# Fitting a minibinder to YtxJ

How does a small helical protein grip a surface where aromatic rings and an isoleucine lie close to acidic side chains? It has to cover the nonpolar groups while leaving the polar ones with either a partner or access to water. That is the problem at this site on the bacillithiol system redox-active protein YtxJ from Acidobacteriota. Every structure and binding outcome here is a computer prediction, not a measurement.

Target sequence: MPANFVTIESLDSLDALFDRSFSHPVVIFKHSNSCGISAHVMEQIAGVDHVVNVVVVQTNRDISNAVETRTGHRHQSPQAFVIRNGKAVYHATHYGIDADAIDASLRP

Starting minibinder, 85 residues: SNLDLENMSLKELEAVARELAAEVKAKRAAAGEVSEMAPDSPKMVEMLIRSARRMVAKNGGVPSKKLMEHMRRQIREMLAYLAAD

At the start, binder M44, M47, L48 and S51 in helix 2 gather around Y95 in a target loop, and binder R54 hydrogen bonds to its backbone. From helix 3, binder H70 hydrogen bonds to the same tyrosine and rests against both it and target H40. Binder K58 pairs with target D98 and D100, while a binder loop meets target I37 and H94. All substitutions below are in the binder.

## Helix 2 and its neighbors

The P39K, M44F, M55W variant should bind better than the starting design: agree or disagree?

Disagree; it is predicted to bind far worse. Loop residue P39 originally lies against target I37, while in helix 2, M44 covers target I37, H94 and Y95, and M55 meets target Q44. The variant has no reliable bound structure, so crowding by the new rings is only a possible cause.

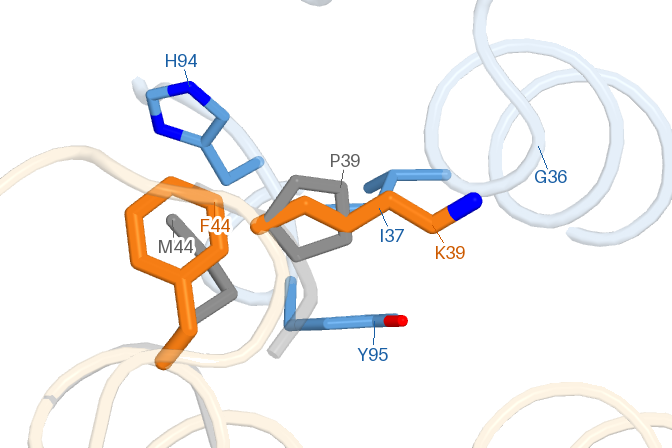
M44F and P39K are overlaid on the earlier pose near target G36, I37, H94 and Y95, with old side chains gray, new ones orange and target residues blue. The close-ups each come from a single predicted structure, whose polar contacts are dashed; the discussion ignores those that don't recur across predictions.

After L48Y, K66G and Q74Y, does the binder hold the target more or less avidly?

Less avidly, the prediction suggests. L48 sits against target Y95, while helix 3 residues K66 and Q74 only graze target E43 and Y95, respectively. The new contacts are uncertain. The tyrosines may be too bulky, or glycine may loosen the helix.

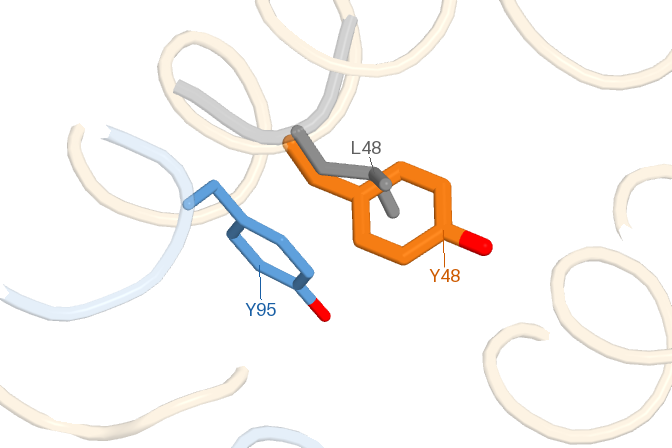
L48Y is overlaid on the earlier pose beside target Y95.

Suppose you are considering ordering the M47G, S51F, K58R variant: does it bind better or worse than the starting design?

Worse; predicted binding drops. M47 and S51 both contact target Y95, and K58 forms salt bridges with target D98 and D100. Arginine keeps the charge, but glycine removes a side chain and phenylalanine adds bulk. Without a dependable pose, these effects cannot be separated.

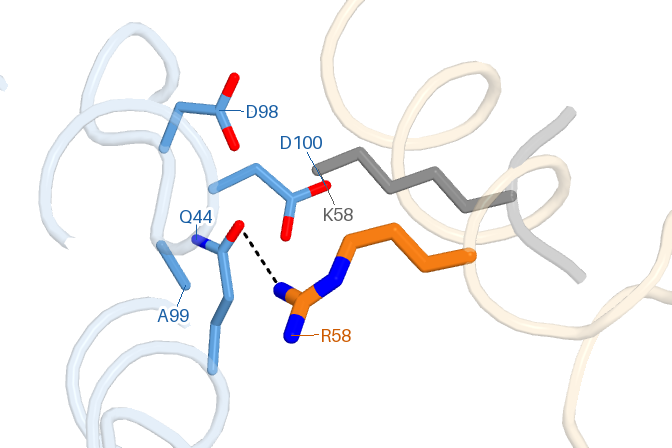
K58R is shown with target Q44, D98, A99 and D100.

Is the A15R, L48M, K66R variant a stronger binder than the starting design?

Yes, it is predicted to be stronger, and all three substitutions carry forward. Position 15 in helix 1 has no lasting target contact either way. M48 lies against target Y95 as leucine does, and R66 grazes target E43 as lysine does. The contacts do not explain the gain.

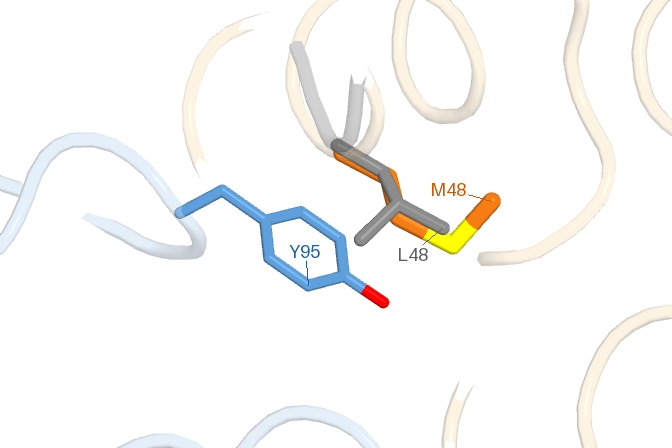
L48M is shown beside target Y95.

## Around target H40 and Y95

The D40Y, S51Y, H70Y variant should outperform the best design so far: agree or disagree?

Disagree; computed binding is far worse. Binder loop residue D40 has no steady partner and S51 touches target Y95, while H70 spans target H40 and Y95. The variant cannot be placed reliably. Losing the histidine's hydrogen bond may matter, but no substitution is tested alone.

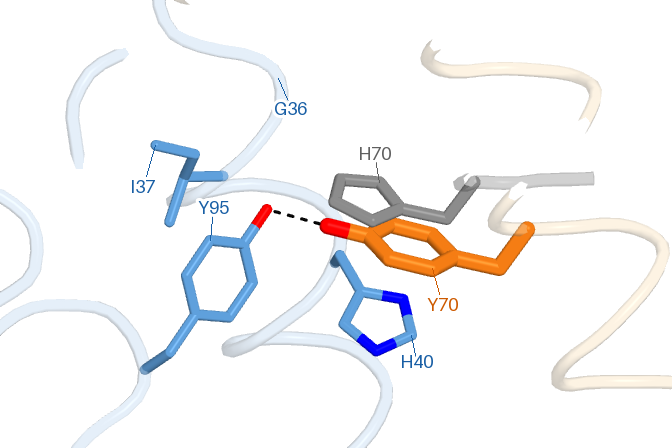
H70Y is shown with target G36, I37, H40 and Y95.

With S51A, K58N and L67P, is binding more or less avid?

Far less avid in the model, which finds no convincing pose. Alanine removes a hydroxyl beside target Y95, and asparagine lacks the charge that pairs with target D98 and D100. L67 only brushes target H40, but proline there could distort helix 3 close to binder H70.

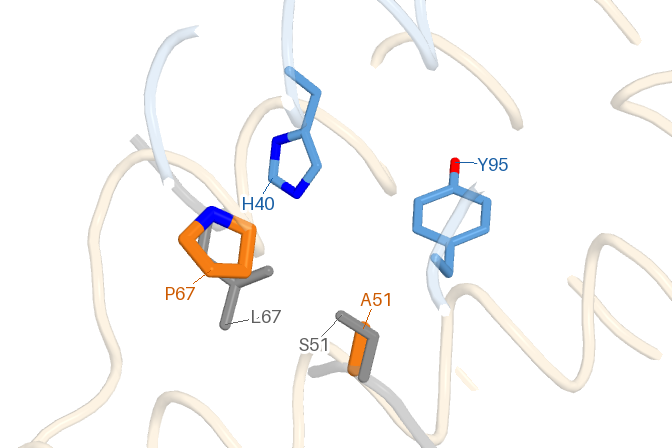
S51A and L67P are overlaid on the earlier pose near target H40 and Y95.

If you order the L67V, H70M variant, should you expect better or worse binding than from the best design so far?

Expect much worse binding. The new arrangement is uncertain, but methionine is a poor substitute for H70 in hydrogen bonding to target Y95. Valine, near target H40, also favors a helix less than leucine does.

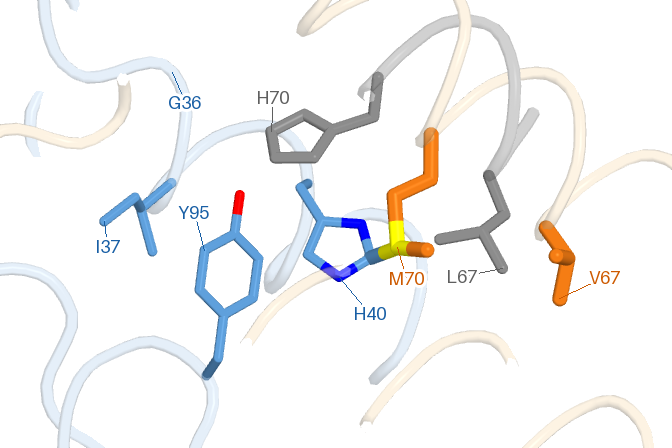
H70M and L67V are shown with target G36, I37, H40 and Y95.

## The binder loop and the adjoining helices

Is the P39I, M48E, R66M variant stronger than the best design so far?

No, it is predicted to be far weaker, with no trustworthy pose. It replaces the rigid proline against target I37, puts a charge where M48 meets target Y95, and removes a positive charge near target E43. A looser loop or a partly buried carboxylate could be responsible.

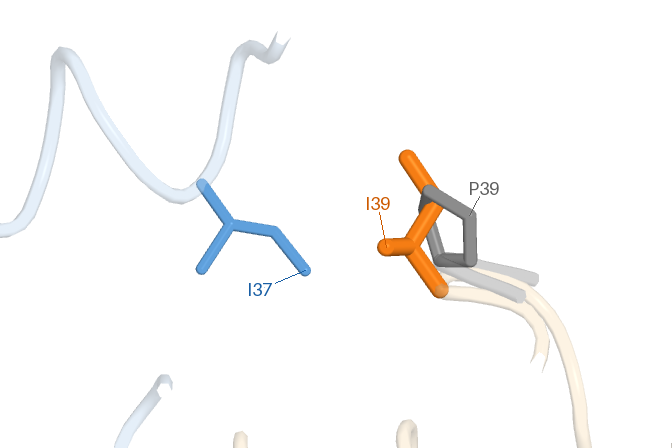
P39I is overlaid on the earlier pose beside target I37.

The K11E, M37F, M48L variant should beat the best design so far: agree or disagree?

Disagree; modelled binding is far worse, and the new contacts are unresolved. K11 in helix 1 has no steady target contact, and loop residue M37 rests on target H94. Leucine at 48 already fits against target Y95 in the starting design, which tentatively points to the other substitutions.

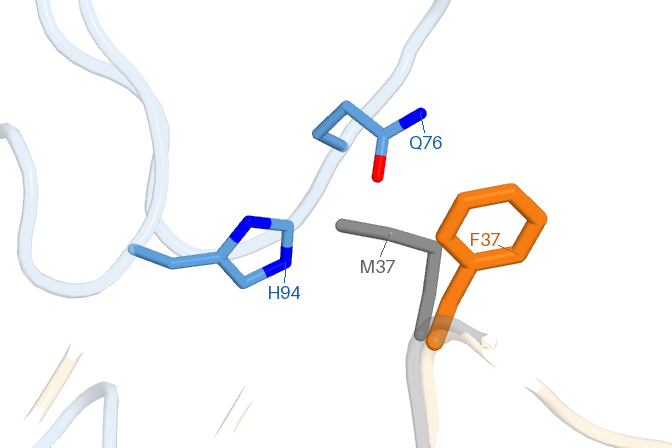
M37F is overlaid on the earlier pose near target Q76 and H94.

After P39V, S51W and M55H, does the binder attach more or less avidly?

Much less avidly, by prediction. Beforehand, P39 meets target I37, S51 meets target Y95, and M55 lies against target H40 and Q44. No reliable complex emerges afterward. Tryptophan may fit poorly, though the other changes could matter as much.

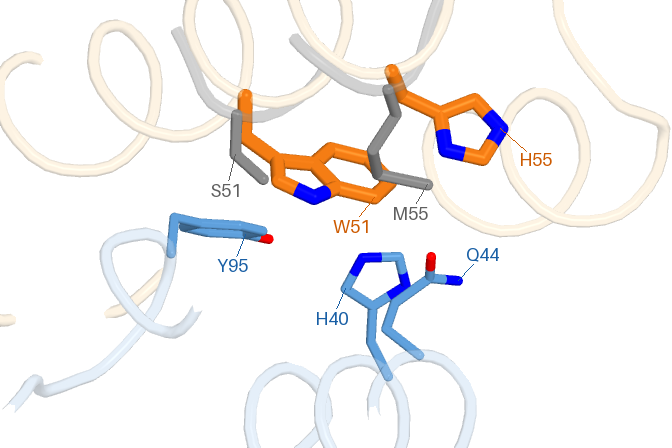
S51W and M55H are shown with target H40, Q44 and Y95.

Would ordering the M47Q, R54K, K58E variant get you a better or worse binder than the best design so far?

A far worse one, according to the model, and its placement is uncertain. M47 touches target Y95, and R54 hydrogen bonds to that residue's backbone. K58E reverses the charge facing target D98 and D100, so repulsion is a plausible contributor.

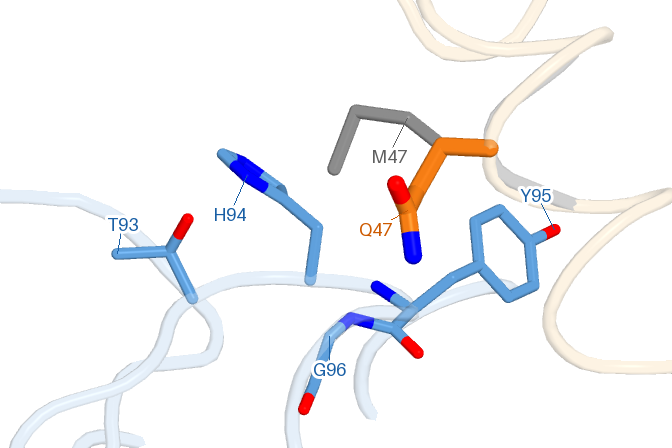
M47Q is overlaid on the earlier pose near target T93, H94, Y95 and G96.

Is the M44A, L67S, H70N variant a stronger binder than the best design so far?

No, it is computed to be far weaker, without a credible pose. All three side chains shrink: M44 against target I37, H94 and Y95, L67 near target H40, and H70 against target H40 and Y95. Lost packing is a reasonable inference.

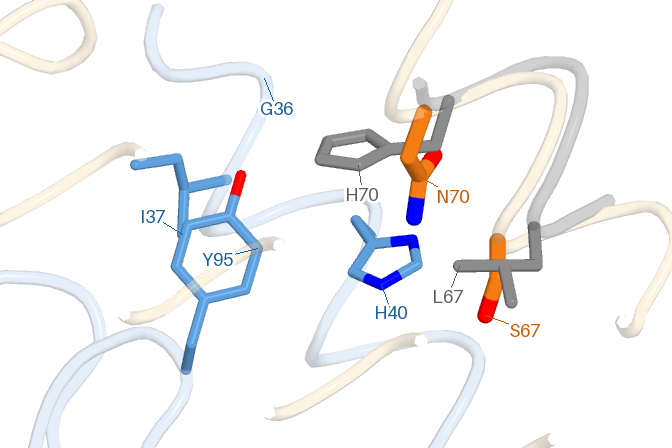
H70N and L67S are overlaid on the earlier pose near target G36, I37, H40 and Y95.

The M37N, S51Y variant should bind better than the best design so far: agree or disagree?

Agree; predicted binding improves, and both substitutions carry forward. Y51 keeps serine's contact with target Y95, adds packing against target H40, and hydrogen bonds to target H40 and Q44. N37 gives up target H94 for a faint touch on target Q76. Elsewhere, binder H70 and R73 gain contacts with target I37 and G36, respectively. Binder M47 eases off target Y95, and M55 loses its packing with target H40 and Q44.

A ring tipped with a hydroxyl plausibly suits this aromatic and polar patch. Yet S51Y is not isolated here, and it also appears in the much poorer variant with D40Y and H70Y, so context matters.

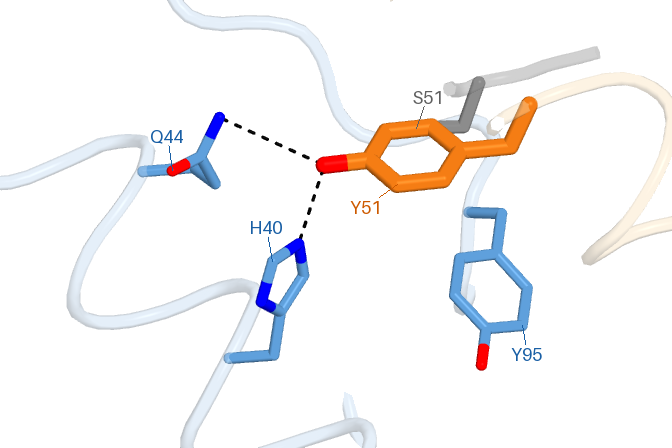
S51Y is shown with target H40, Q44 and Y95.

## Along the target's Y95 loop

After A26V, M47E and M48L, is binding more or less avid?

More avid, the model suggests, and all three carry forward. E47 settles against target Y95, which M47 only skims, and L48 preserves methionine's contact with it. Position 26 in helix 1 still has no steady target contact, and the recent contacts with target I37 and G36 disappear. Closer packing at 47 may help, but the contacts do not settle the cause.

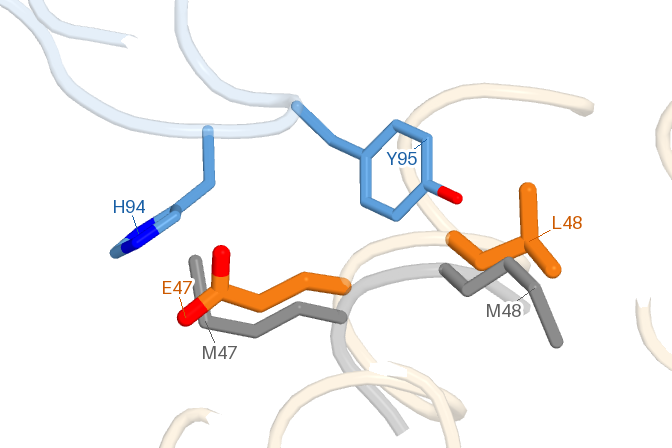
M47E and M48L are shown with target H94 and Y95.

You are weighing an order for the E47N, R54V variant: does it bind better or worse than the best design so far?

Worse; predicted binding falls sharply, leaving no dependable pose. In the best design so far, R54 hydrogen bonds to the backbone of target Y95 and I97 and forms a salt bridge with target D98. Valine's side chain can do neither, and the shorter N47 may also lose touch with target Y95.

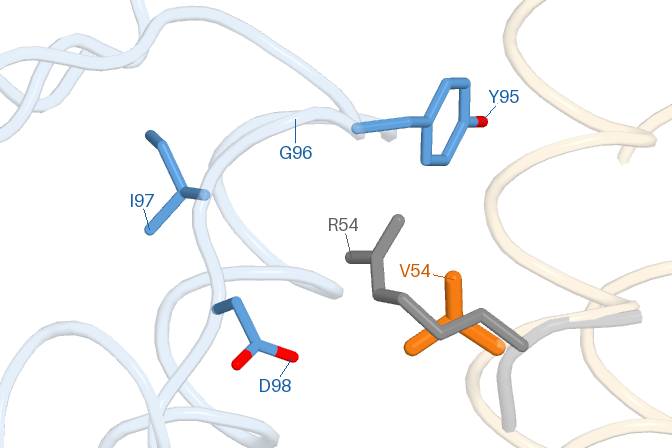
R54V is overlaid on the earlier pose near target Y95, G96, I97 and D98.

Is the L48Q, H70Y, Q74I variant stronger than the best design so far?

No, it is expected to be far weaker. All three positions border target Y95, although Q74 hardly reaches it. The new contacts are uncertain, but making position 48 polar while replacing the hydrogen-bonding histidine could spoil the fit around that ring.

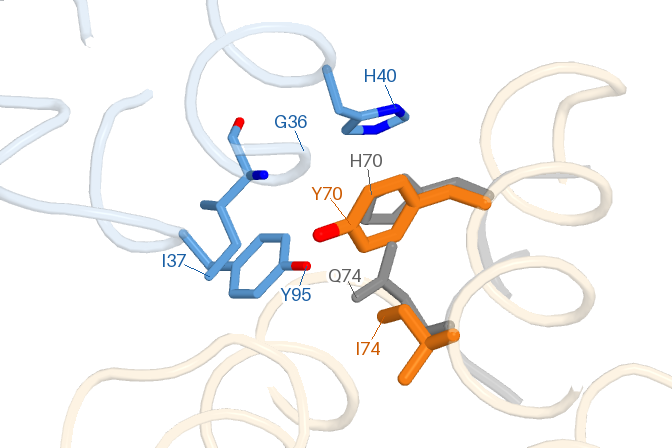
H70Y and Q74I are overlaid on the earlier pose near target G36, I37, H40 and Y95.

## The edge near target E43

The E47L, R66T, Q74F variant should improve on the best design so far: agree or disagree?

Disagree; it is predicted to bind far worse. L47 only grazes target Y95 where E47 packs closely, and F74 loses glutamine's light touch on it. T66 brushes target H40 and E43, as arginine does, plus target Q44. Binder N37 also loses the hydrogen bond to target Q76 that it makes in the best design so far. These losses may add up.

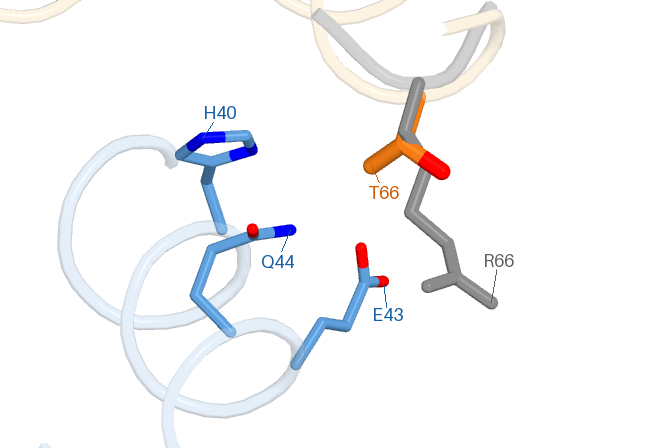
R66T is shown with target H40, E43 and Q44.

After N37Y, E47H and R66Y, does the binder hold on more or less avidly?

Far less avidly, by prediction. Y66 makes closer contact than arginine, lying against target H40 and E43 and hydrogen bonding to the backbone of target A39 and H40. However, Y37 loses the bond to target Q76, and H47 scarcely reaches target Y95. The new contacts apparently fail to compensate.

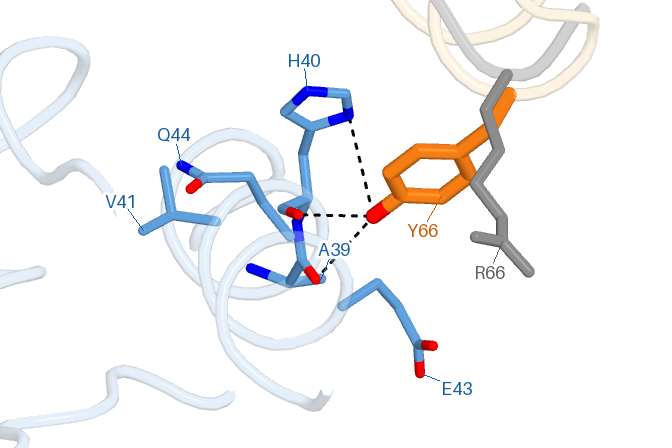
R66Y is shown with target A39, H40, V41, E43 and Q44.

## The whole interface

The best design overall is the variant made by A26V, M47E and M48L. It has a confidently modelled interface and is predicted to bind far better than the start. It carries A15R, A26V, M37N, M47E, S51Y and K66R, with position 48 back at leucine.

Final sequence: SNLDLENMSLKELERVARELAAEVKVKRAAAGEVSENAPDSPKMVEELIRYARRMVAKNGGVPSKRLMEHMRRQIREMLAYLAAD

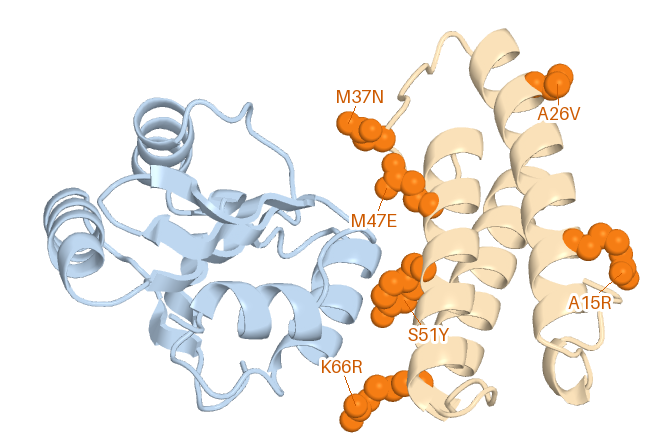
The final complex shows the target in pale blue and the binder in pale orange, with side chains that differ from the start as orange spheres.

The predictions favor a binder that surrounds target Y95, with glutamate at 47, leucine or methionine at 48, and tyrosine at 51 and histidine at 70, both of which combine ring packing with hydrogen bonding and also reach target H40. They favor positive side chains toward the target's aspartates: R54 for D98 and the nearby backbone, and K58 for D98 and D100. Binder P39 and M44 supply nonpolar cover for target I37 and H94, while N37 offers target Q76 a polar partner.

The predictions disfavor variants that replace binder P39, M44, R54, K58 or H70, put a polar side chain at 48, or introduce glycine or proline into the contacting helices. Because every variant combines substitutions, these preferences remain inferences about the individual positions.